Mutations in a nanobody modelled against a Klebsiella pneumoniae Abi family protein

The starting design was a 126-residue nanobody (VHH) placed against a largely helical site on an Abi family protein from Klebsiella pneumoniae, whose sequence here may represent a single domain. All structures and changes in binding were computed, and none was checked by experiment.

Target: MSDLIPYQKPYQSSSDLCQKLQRDGLTIADVDNARKVLERCSYYRFKAYLIPFRDEATRRYYPEATFDKAHELYLFDQELRLLVLN

Starting design: QVQLQESGGGLVQAGGSLRLSCAASGSILNILQDGWYRQAPGKEREFVAGIILDIFERYADSVKGRFTISRDNAKNTVYLQMNSLKPEDTAVYYCAVRKPNGLGVGFVPADSMDYWGQGTQVTVSS

Backbone model:
């Protein structure tokens, strides 16, 4: 049928990534939802929206930082980019 | 092009309160992060408080518990409520905002603000 090259996803699983975020101090209230968000968004793109919530000197997330707040920031920015592009 | 105008500065006795305002105009729809900074004579500009949209607030250790940042999205205005003021809070206070960069990855490190106001003087007498 096709000359498909096997697609190799960069591996850390979304579950592994959630565990890493929690080790770094991020509060994740609903891990199953966070995993699904990371699967849909690509971690590479999503991590840019985690940056404002993290202390760069310590590389730990600020107190009260949560995955849900970073996700809210991501959704807001994606909505704006869609409006600007159209 | 965002224009920022601070107001609310002035002279106040130690222990007093002031509320600073920063009104934004121009291309303001995609402002994602706002901050307050201050600069005392002979010192470097330093971070005071920051807010992401209206969902996350952060404070310098020296002002925690005394200052509160907030945002009114309808007015495109950010506030800094300053309580229990001390003489060491004397400085020119600047507001600053960040917009998403055009590189397709959202934010860059938080100490890169895009637009700055002209500043408002706060003087706290002992």
């Amino acid at each position: 049928m096709s000359d498909l090259i096997p697609y190799q996803k960069p591996y850390q699983s979304s579950s592994d990534l959630c565990q890493k975020l929690q080790r770094d101090g991020l509060t994740i209230a609903d891990v199953d939802n966070a995993r699904k968000v990371l699967e849909r968004c690509s971690y590479y793109r999503f991590k840019a929206y985690l940056i404002p919530f993290r202390d760069e000197a310590t590389r730990r997330y600020y107190p009260e930082a949560t995955f849900d707040k970073a996700h809210e920031l991501y959704l807001f920015d994606q909505e704006l980019r869609l409006l600007v592009l159209n | 092009q965002v224009q920022l105008q601070e107001s609310g500065g002035g002279l106040v006795q130690a222990g007093g309160s002031l509320r600073l305002s920063c009104a934004a105009s121009g291309s303001i729809l995609n402002i994602l992060q706002d901050g307050w900074y201050r600069q005392a004579p002979g010192k470097e500009r330093e971070f005071v408080a920051g807010i992401i949209l209206d969902i996350f607030e952060r404070y310098a250790d020296s002002v925690k518990g005394r200052f509160t940042i907030s945002r009114d999205n309808a007015k495109n205005t950010v506030y800094l409520q300053m309580n229990s003021l001390k003489p060491e809070d004397t400085a020119v206070y600047y507001c600053a905002v960040r917009k998403p960069n055009g590189l397709g990855v959202g934010f860059v490190p938080a100490d890169s603000m895009d637009y700055w106001g002209q500043g408002t003087q706060v003087t706290v007498s002992s």

Numbering ran sequentially along each chain rather than by an antibody scheme. In the binder's CDR2, I52 lay against target P52, F53 and L73, L53 against target L73 and F76, and I55 against target K69 and E72. Binder F56 met target F53, Y62, E64, A65 and K69, binder R58 hydrogen-bonded to target Y62, and binder D54 sat near the like charge of target E72. From CDR1, L32 reached target L73, F76 and D77. From CDR3, V105 rested on target Y44, and F107 on target Y49, P52 and L73. The starting design served as the parent until a mutant outranked it.

(1) P to F at position 100 lowered the predicted affinity. This CDR3 proline had only grazed target D77 and R81, and the mutant could not be placed with confidence. Added bulk or a looser backbone may have unsettled this version of the loop.

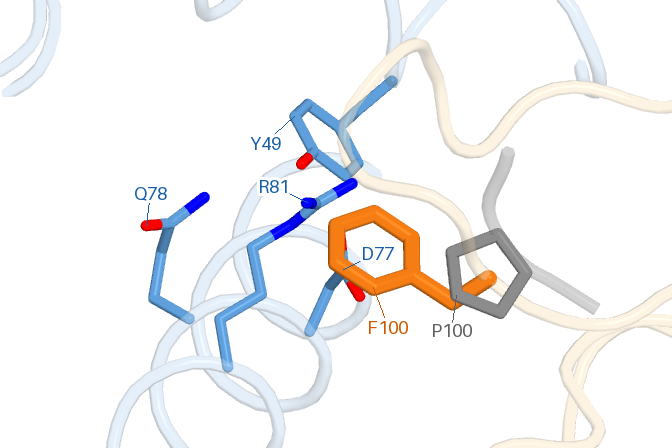
P to F at position 100, with the mutant laid onto the parent's pose, showing the old side chain in gray, the new one in orange and target Y49, D77, Q78 and R81 in blue. In every panel, a dashed line is a polar contact in that particular model; the text goes by what most predictions agree on, which may be fewer bonds.

(2) F to G at position 56 was predicted to be deleterious. The CDR2 ring had bridged target F53 and the Y62 loop, and no reliable pose emerged without it. Glycine has no side chain, so it presumably left that surface uncovered.

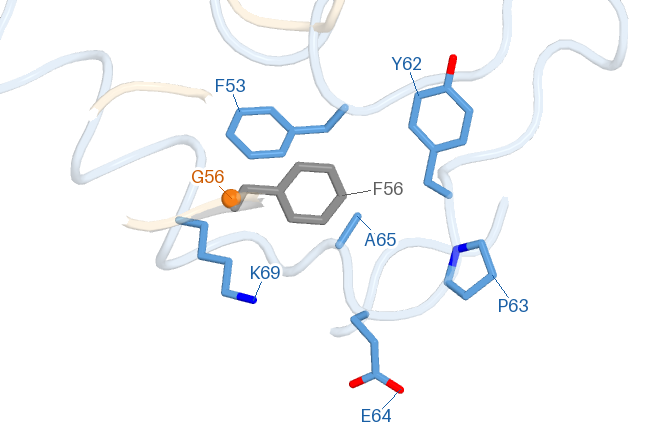
F to G at position 56, laid onto the parent's pose, with target F53, Y62, E64, A65 and K69.

(3) G to W at position 104 left the ranking about the same. Where the CDR3 glycine had brushed target R81, tryptophan lay against target A48, Y49, P52 and L73. The binder shifted, bringing its N30 onto target L80, easing its D54 away from target E72 and taking its I55 and F56 off target K69. Gains and losses may have cancelled.

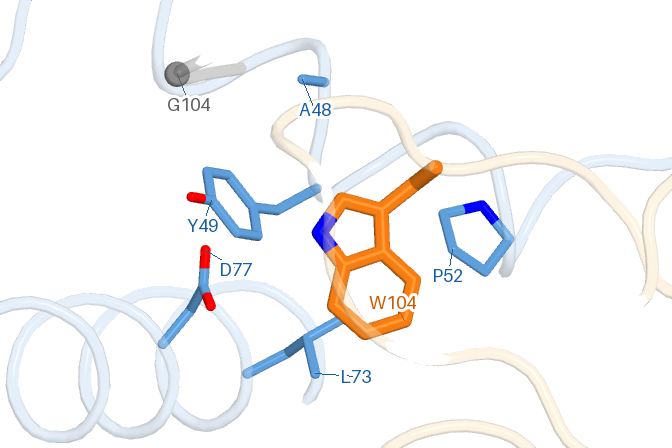
G to W at position 104, with the parent laid onto the new pose, beside target A48, Y49, P52 and L73.

(4) F to D at position 107 was predicted to be neutral. The CDR3 phenylalanine had covered target Y49, P52 and L73, whereas aspartate kept no lasting contact. Despite its nonpolar partners, the ring apparently contributed little.

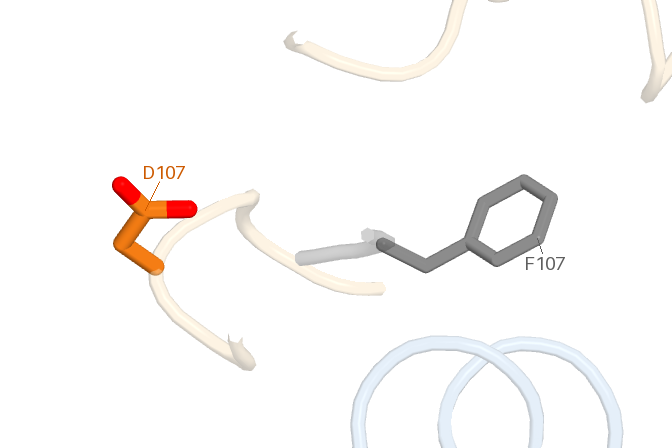
F to D at position 107, with the parent laid onto the new pose and no target residue near enough to draw.

(5) I to K at position 52, together with F to Y at position 56, ranked worse. Both original CDR2 side chains had touched target F53, and the mutant's placement was uncertain. Lysine is costly to bury among nonpolar groups, but this pair could not separate the two effects.

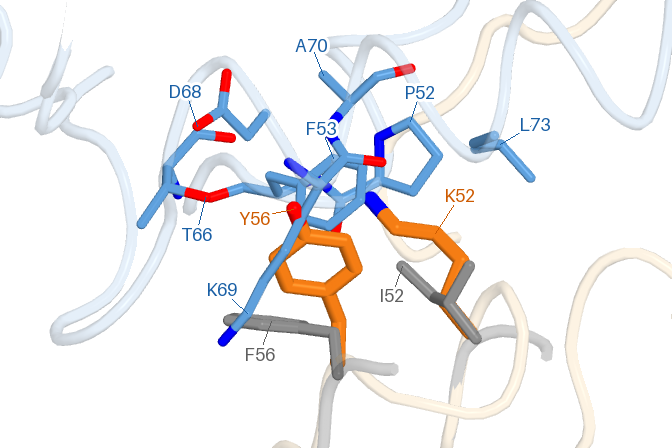
I to K at position 52 and F to Y at position 56, laid onto the parent's pose, near target P52, F53, K69 and L73.

(6) F to Y at position 56, on its own, was disfavored by the calculation. One added hydroxyl sufficed to leave the pose in doubt, suggesting that the site beside target F53 and Y62 lacked room or a partner for it. The previous result therefore needed no contribution from the lysine.

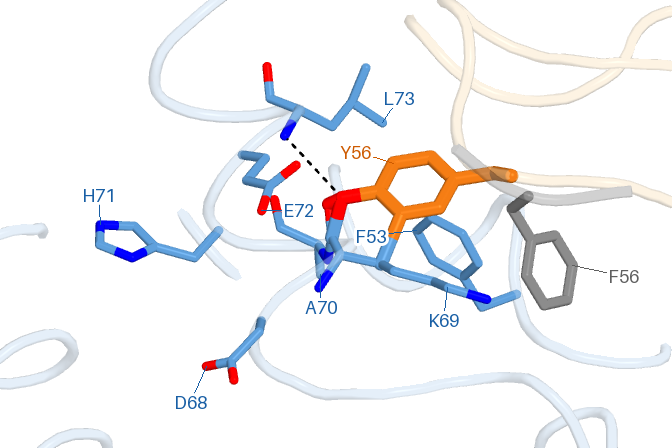
F to Y at position 56, with target F53, K69, A70 and L73.

(7) With L to F at position 53 and F to L at position 56, the binder was predicted to bind worse. The swap enlarged the side chain facing target L73 and F76 and shrank the one facing target F53 and Y62, and no dependable pose resulted. Both remained hydrophobic, so shape probably mattered, although neither mutation was tested alone.

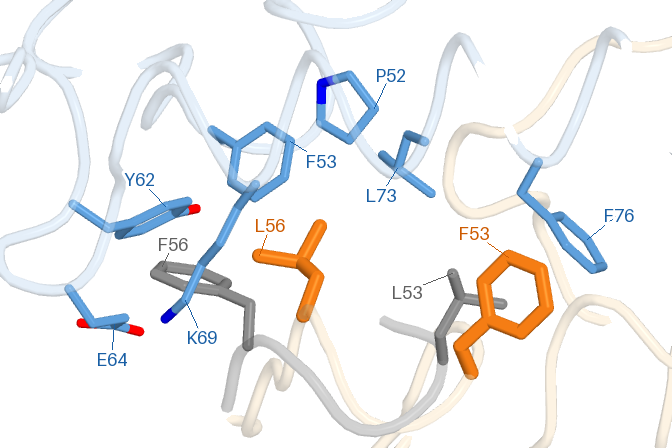
L to F at position 53 and F to L at position 56, with target F53, Y62, L73 and F76.

(8) N to T at position 101 made no appreciable difference to predicted affinity. The CDR3 asparagine had skimmed target R81, and threonine held no steady contact. The pose moved and binder Q33 met target P52, but position 101 itself appeared peripheral.

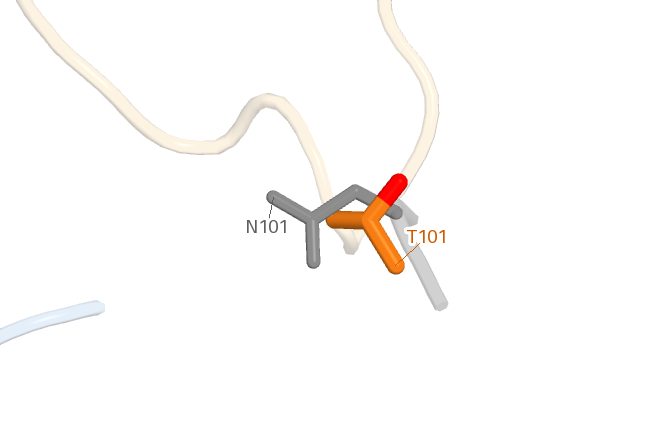
N to T at position 101, with no target residue within drawing range.

(9) I to L at position 55, combined with N to L at position 101, ranked level with the parent. Binder L55 kept target E72 but gave up K69, while binder L101 touched target R81 as lightly as asparagine had. In the shifted pose, binder N30 reached target L80 and binder D54 drew away from target E72. As in mutant 3, relieving that repulsion accompanied no net gain.

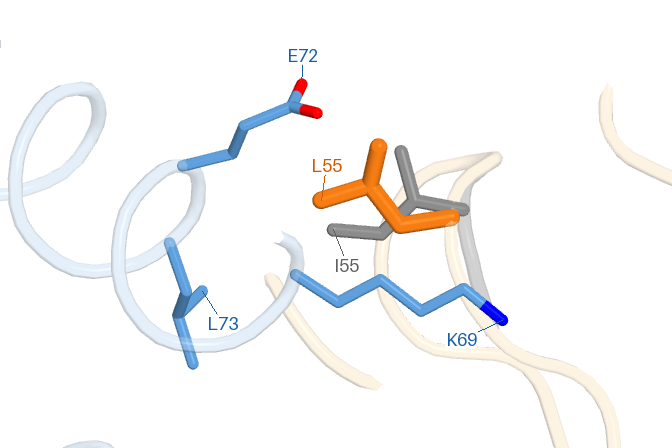
I to L at position 55, beside target K69, E72 and L73.

(10) For I to L at position 31, the calculation showed no preference. The pose shifted, but neither side chain at this CDR1 position engaged the target consistently, which fitted the tolerance of a conservative exchange.

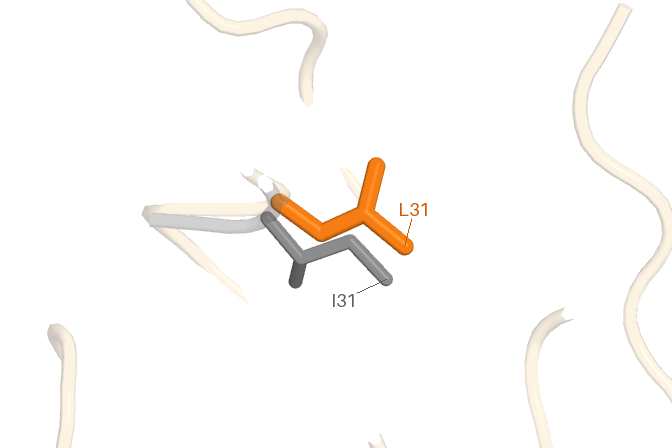
I to L at position 31, with no target residue close enough to show.

(11) G to K at position 104 left predicted affinity essentially unchanged. The pose moved, glycine's faint contact with target R81 disappeared, and lysine found no stable partner. Its charge probably stayed in solvent.

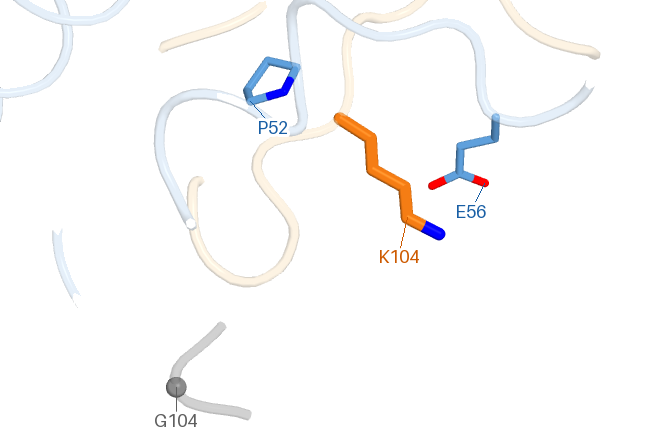
G to K at position 104, with the parent laid onto the new pose, near target P52 and E56.

(12) V to R at position 105 was predicted to be beneficial, and this mutant became the parent. The CDR3 valine had rested on target Y44, whereas arginine lightly touched target I51, P52 and E56. Attraction to the glutamate may have helped, but no salt bridge was seen, and such sparse contacts did not fully explain the gain.

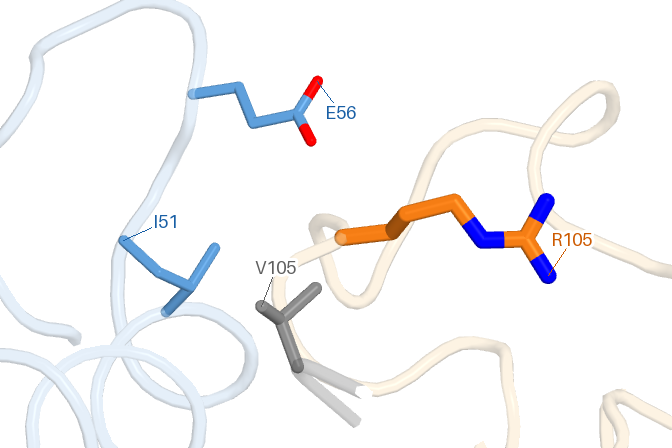
V to R at position 105, with the previous parent laid onto the new pose, near target I51 and E56.

(13) K to L at position 99 raised the predicted affinity and was carried forward with R105. Neither side chain made steady contact with the target, but neighboring binder R98 now lay against target P52. The benefit was probably indirect, perhaps through the conformation of CDR3.

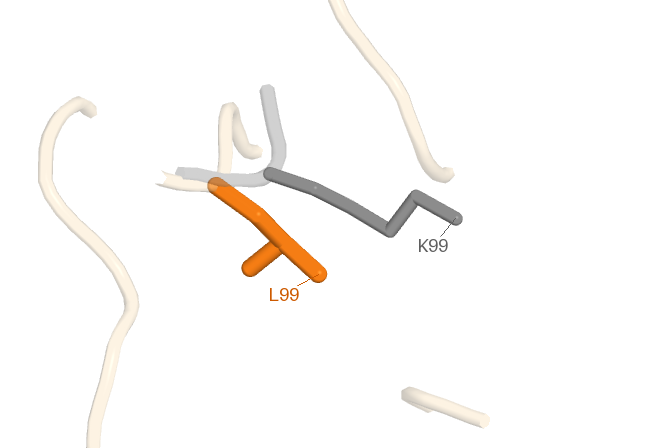
K to L at position 99, with no target residue near enough to appear.

(14) V to P at position 108 ranked far worse. Valine had only brushed target Y62, and proline lost even that. Binder I52 gained contact with target P52, but binder R98 left that residue, binder P100 left target D77, and the parent's salt bridge between binder R58 and target E64 broke. Proline restricts the backbone and lacks an amide hydrogen, so it may have distorted CDR3 and disturbed the wider interface.

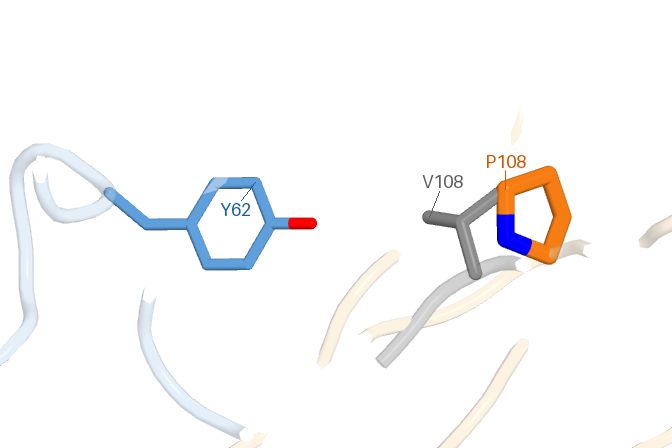
V to P at position 108, beside target Y62.

(15) After L to G at position 53, predicted affinity was much lower. The CDR2 leucine had nestled against target L73 and F76, and the mutant had no trustworthy pose. Together with mutant 7, this suggested that the helix face suited a nonpolar side chain of about leucine's size.

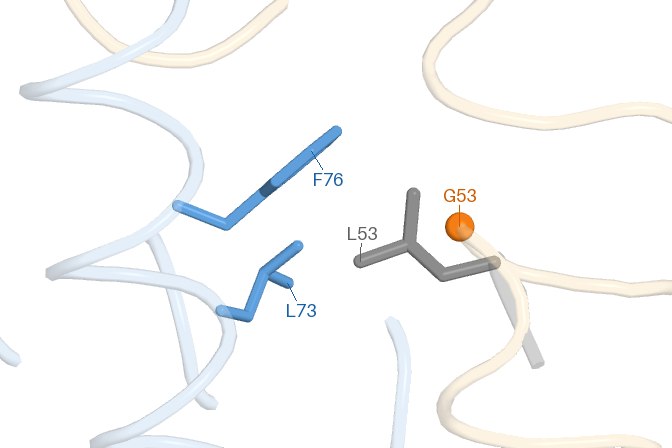
L to G at position 53, with target L73 and F76.

(16) G to I at position 104 was disfavored by the calculation. Glycine had by then been grazing target A48 and I51, and isoleucine pressed on target Y49 and P52. Binder N30, I52 and P100 gained target F76, P52 and L80, respectively, while binder R98, P100 and L103 lost target P52, D77 and Y49. Isoleucine may have displaced its loop neighbors. Size alone was a doubtful explanation, since tryptophan and lysine had been tolerated, albeit in the earlier parent.

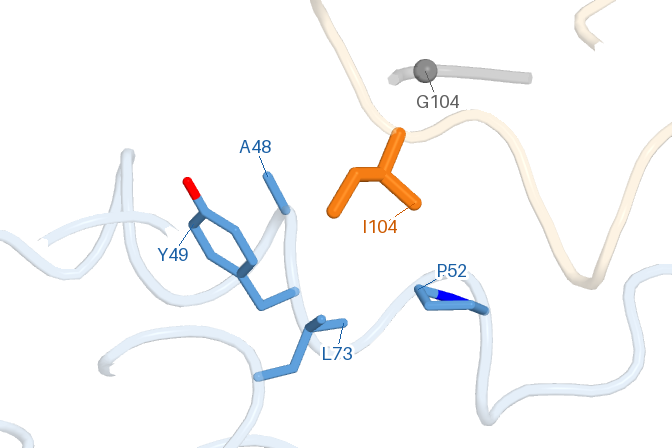
G to I at position 104, with the parent laid onto the new pose, beside target A48, Y49, P52 and L73.

(17) P to F at position 100, together with G to S at position 106, was predicted to bind better, and both were kept. Where proline had met only target D77, phenylalanine spread across target L73, F76, D77 and L80, a mostly nonpolar helix face suited to a ring. Serine exchanged glycine's light contacts with target I51 and P52 for a firmer one with E56. Binder L32, I52 and I55 lost target F76, L73 and K69, respectively. Neither mutation could be credited alone, and the contrast with mutant 1 suggested that F100 depended on S106, L99 or R105.

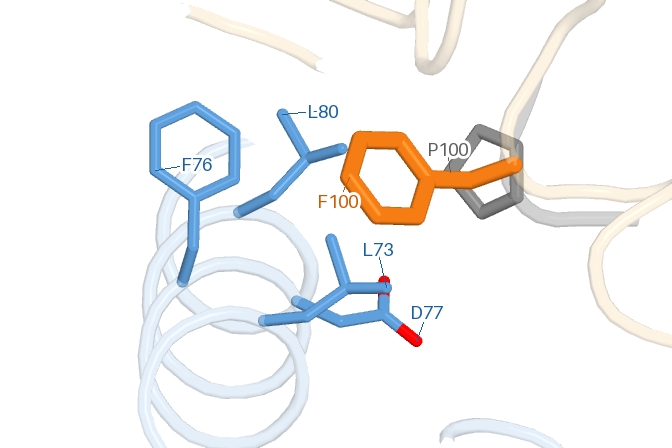
P to F at position 100, against target L73, F76, D77 and L80.

Mutant 17 was the best design overall. It carried L99, F100, R105 and S106, all in CDR3, had a confidently modelled interface and ranked far better than the starting design.

Final design: QVQLQESGGGLVQAGGSLRLSCAASGSILNILQDGWYRQAPGKEREFVAGIILDIFERYADSVKGRFTISRDNAKNTVYLQMNSLKPEDTAVYYCAVRLFNGLGRSFVPADSMDYWGQGTQVTVSS

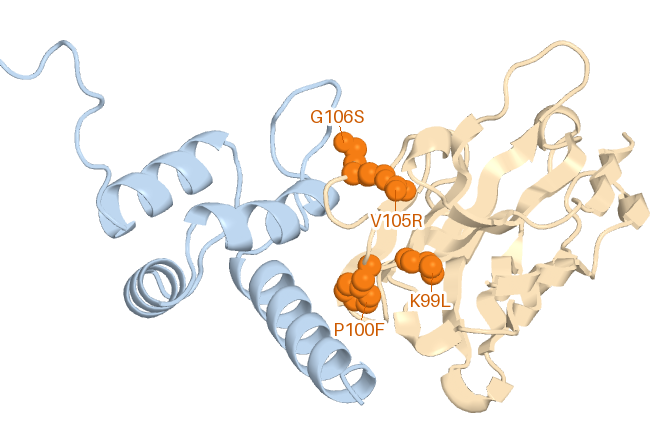
The whole final complex, with the target in pale blue, the binder in pale orange and side chains differing from the start as orange spheres.

For this target, the predictions favored nonpolar coverage of two neighboring surfaces. Around target F53 and Y62, they favored phenylalanine at binder position 56, accompanied by I52 and by an R58 that paired with target E64. On the helix bearing target L73, F76 and L80, they favored leucine at binder position 53, joined by L32 and, in the remodelled CDR3, by F100. The preferred loop also had leucine at 99, arginine at 105 and serine at 106 beside target E56, with L103 on target A48 and Y49. Binder positions 31, 55, 101 and 107 tolerated the substitutions tried in the starting design. The calculation argued against glycine at 53, glycine or tyrosine at 56, swapping the residues at 53 and 56, proline at 108 and isoleucine at 104, where added contacts never brought a better ranking.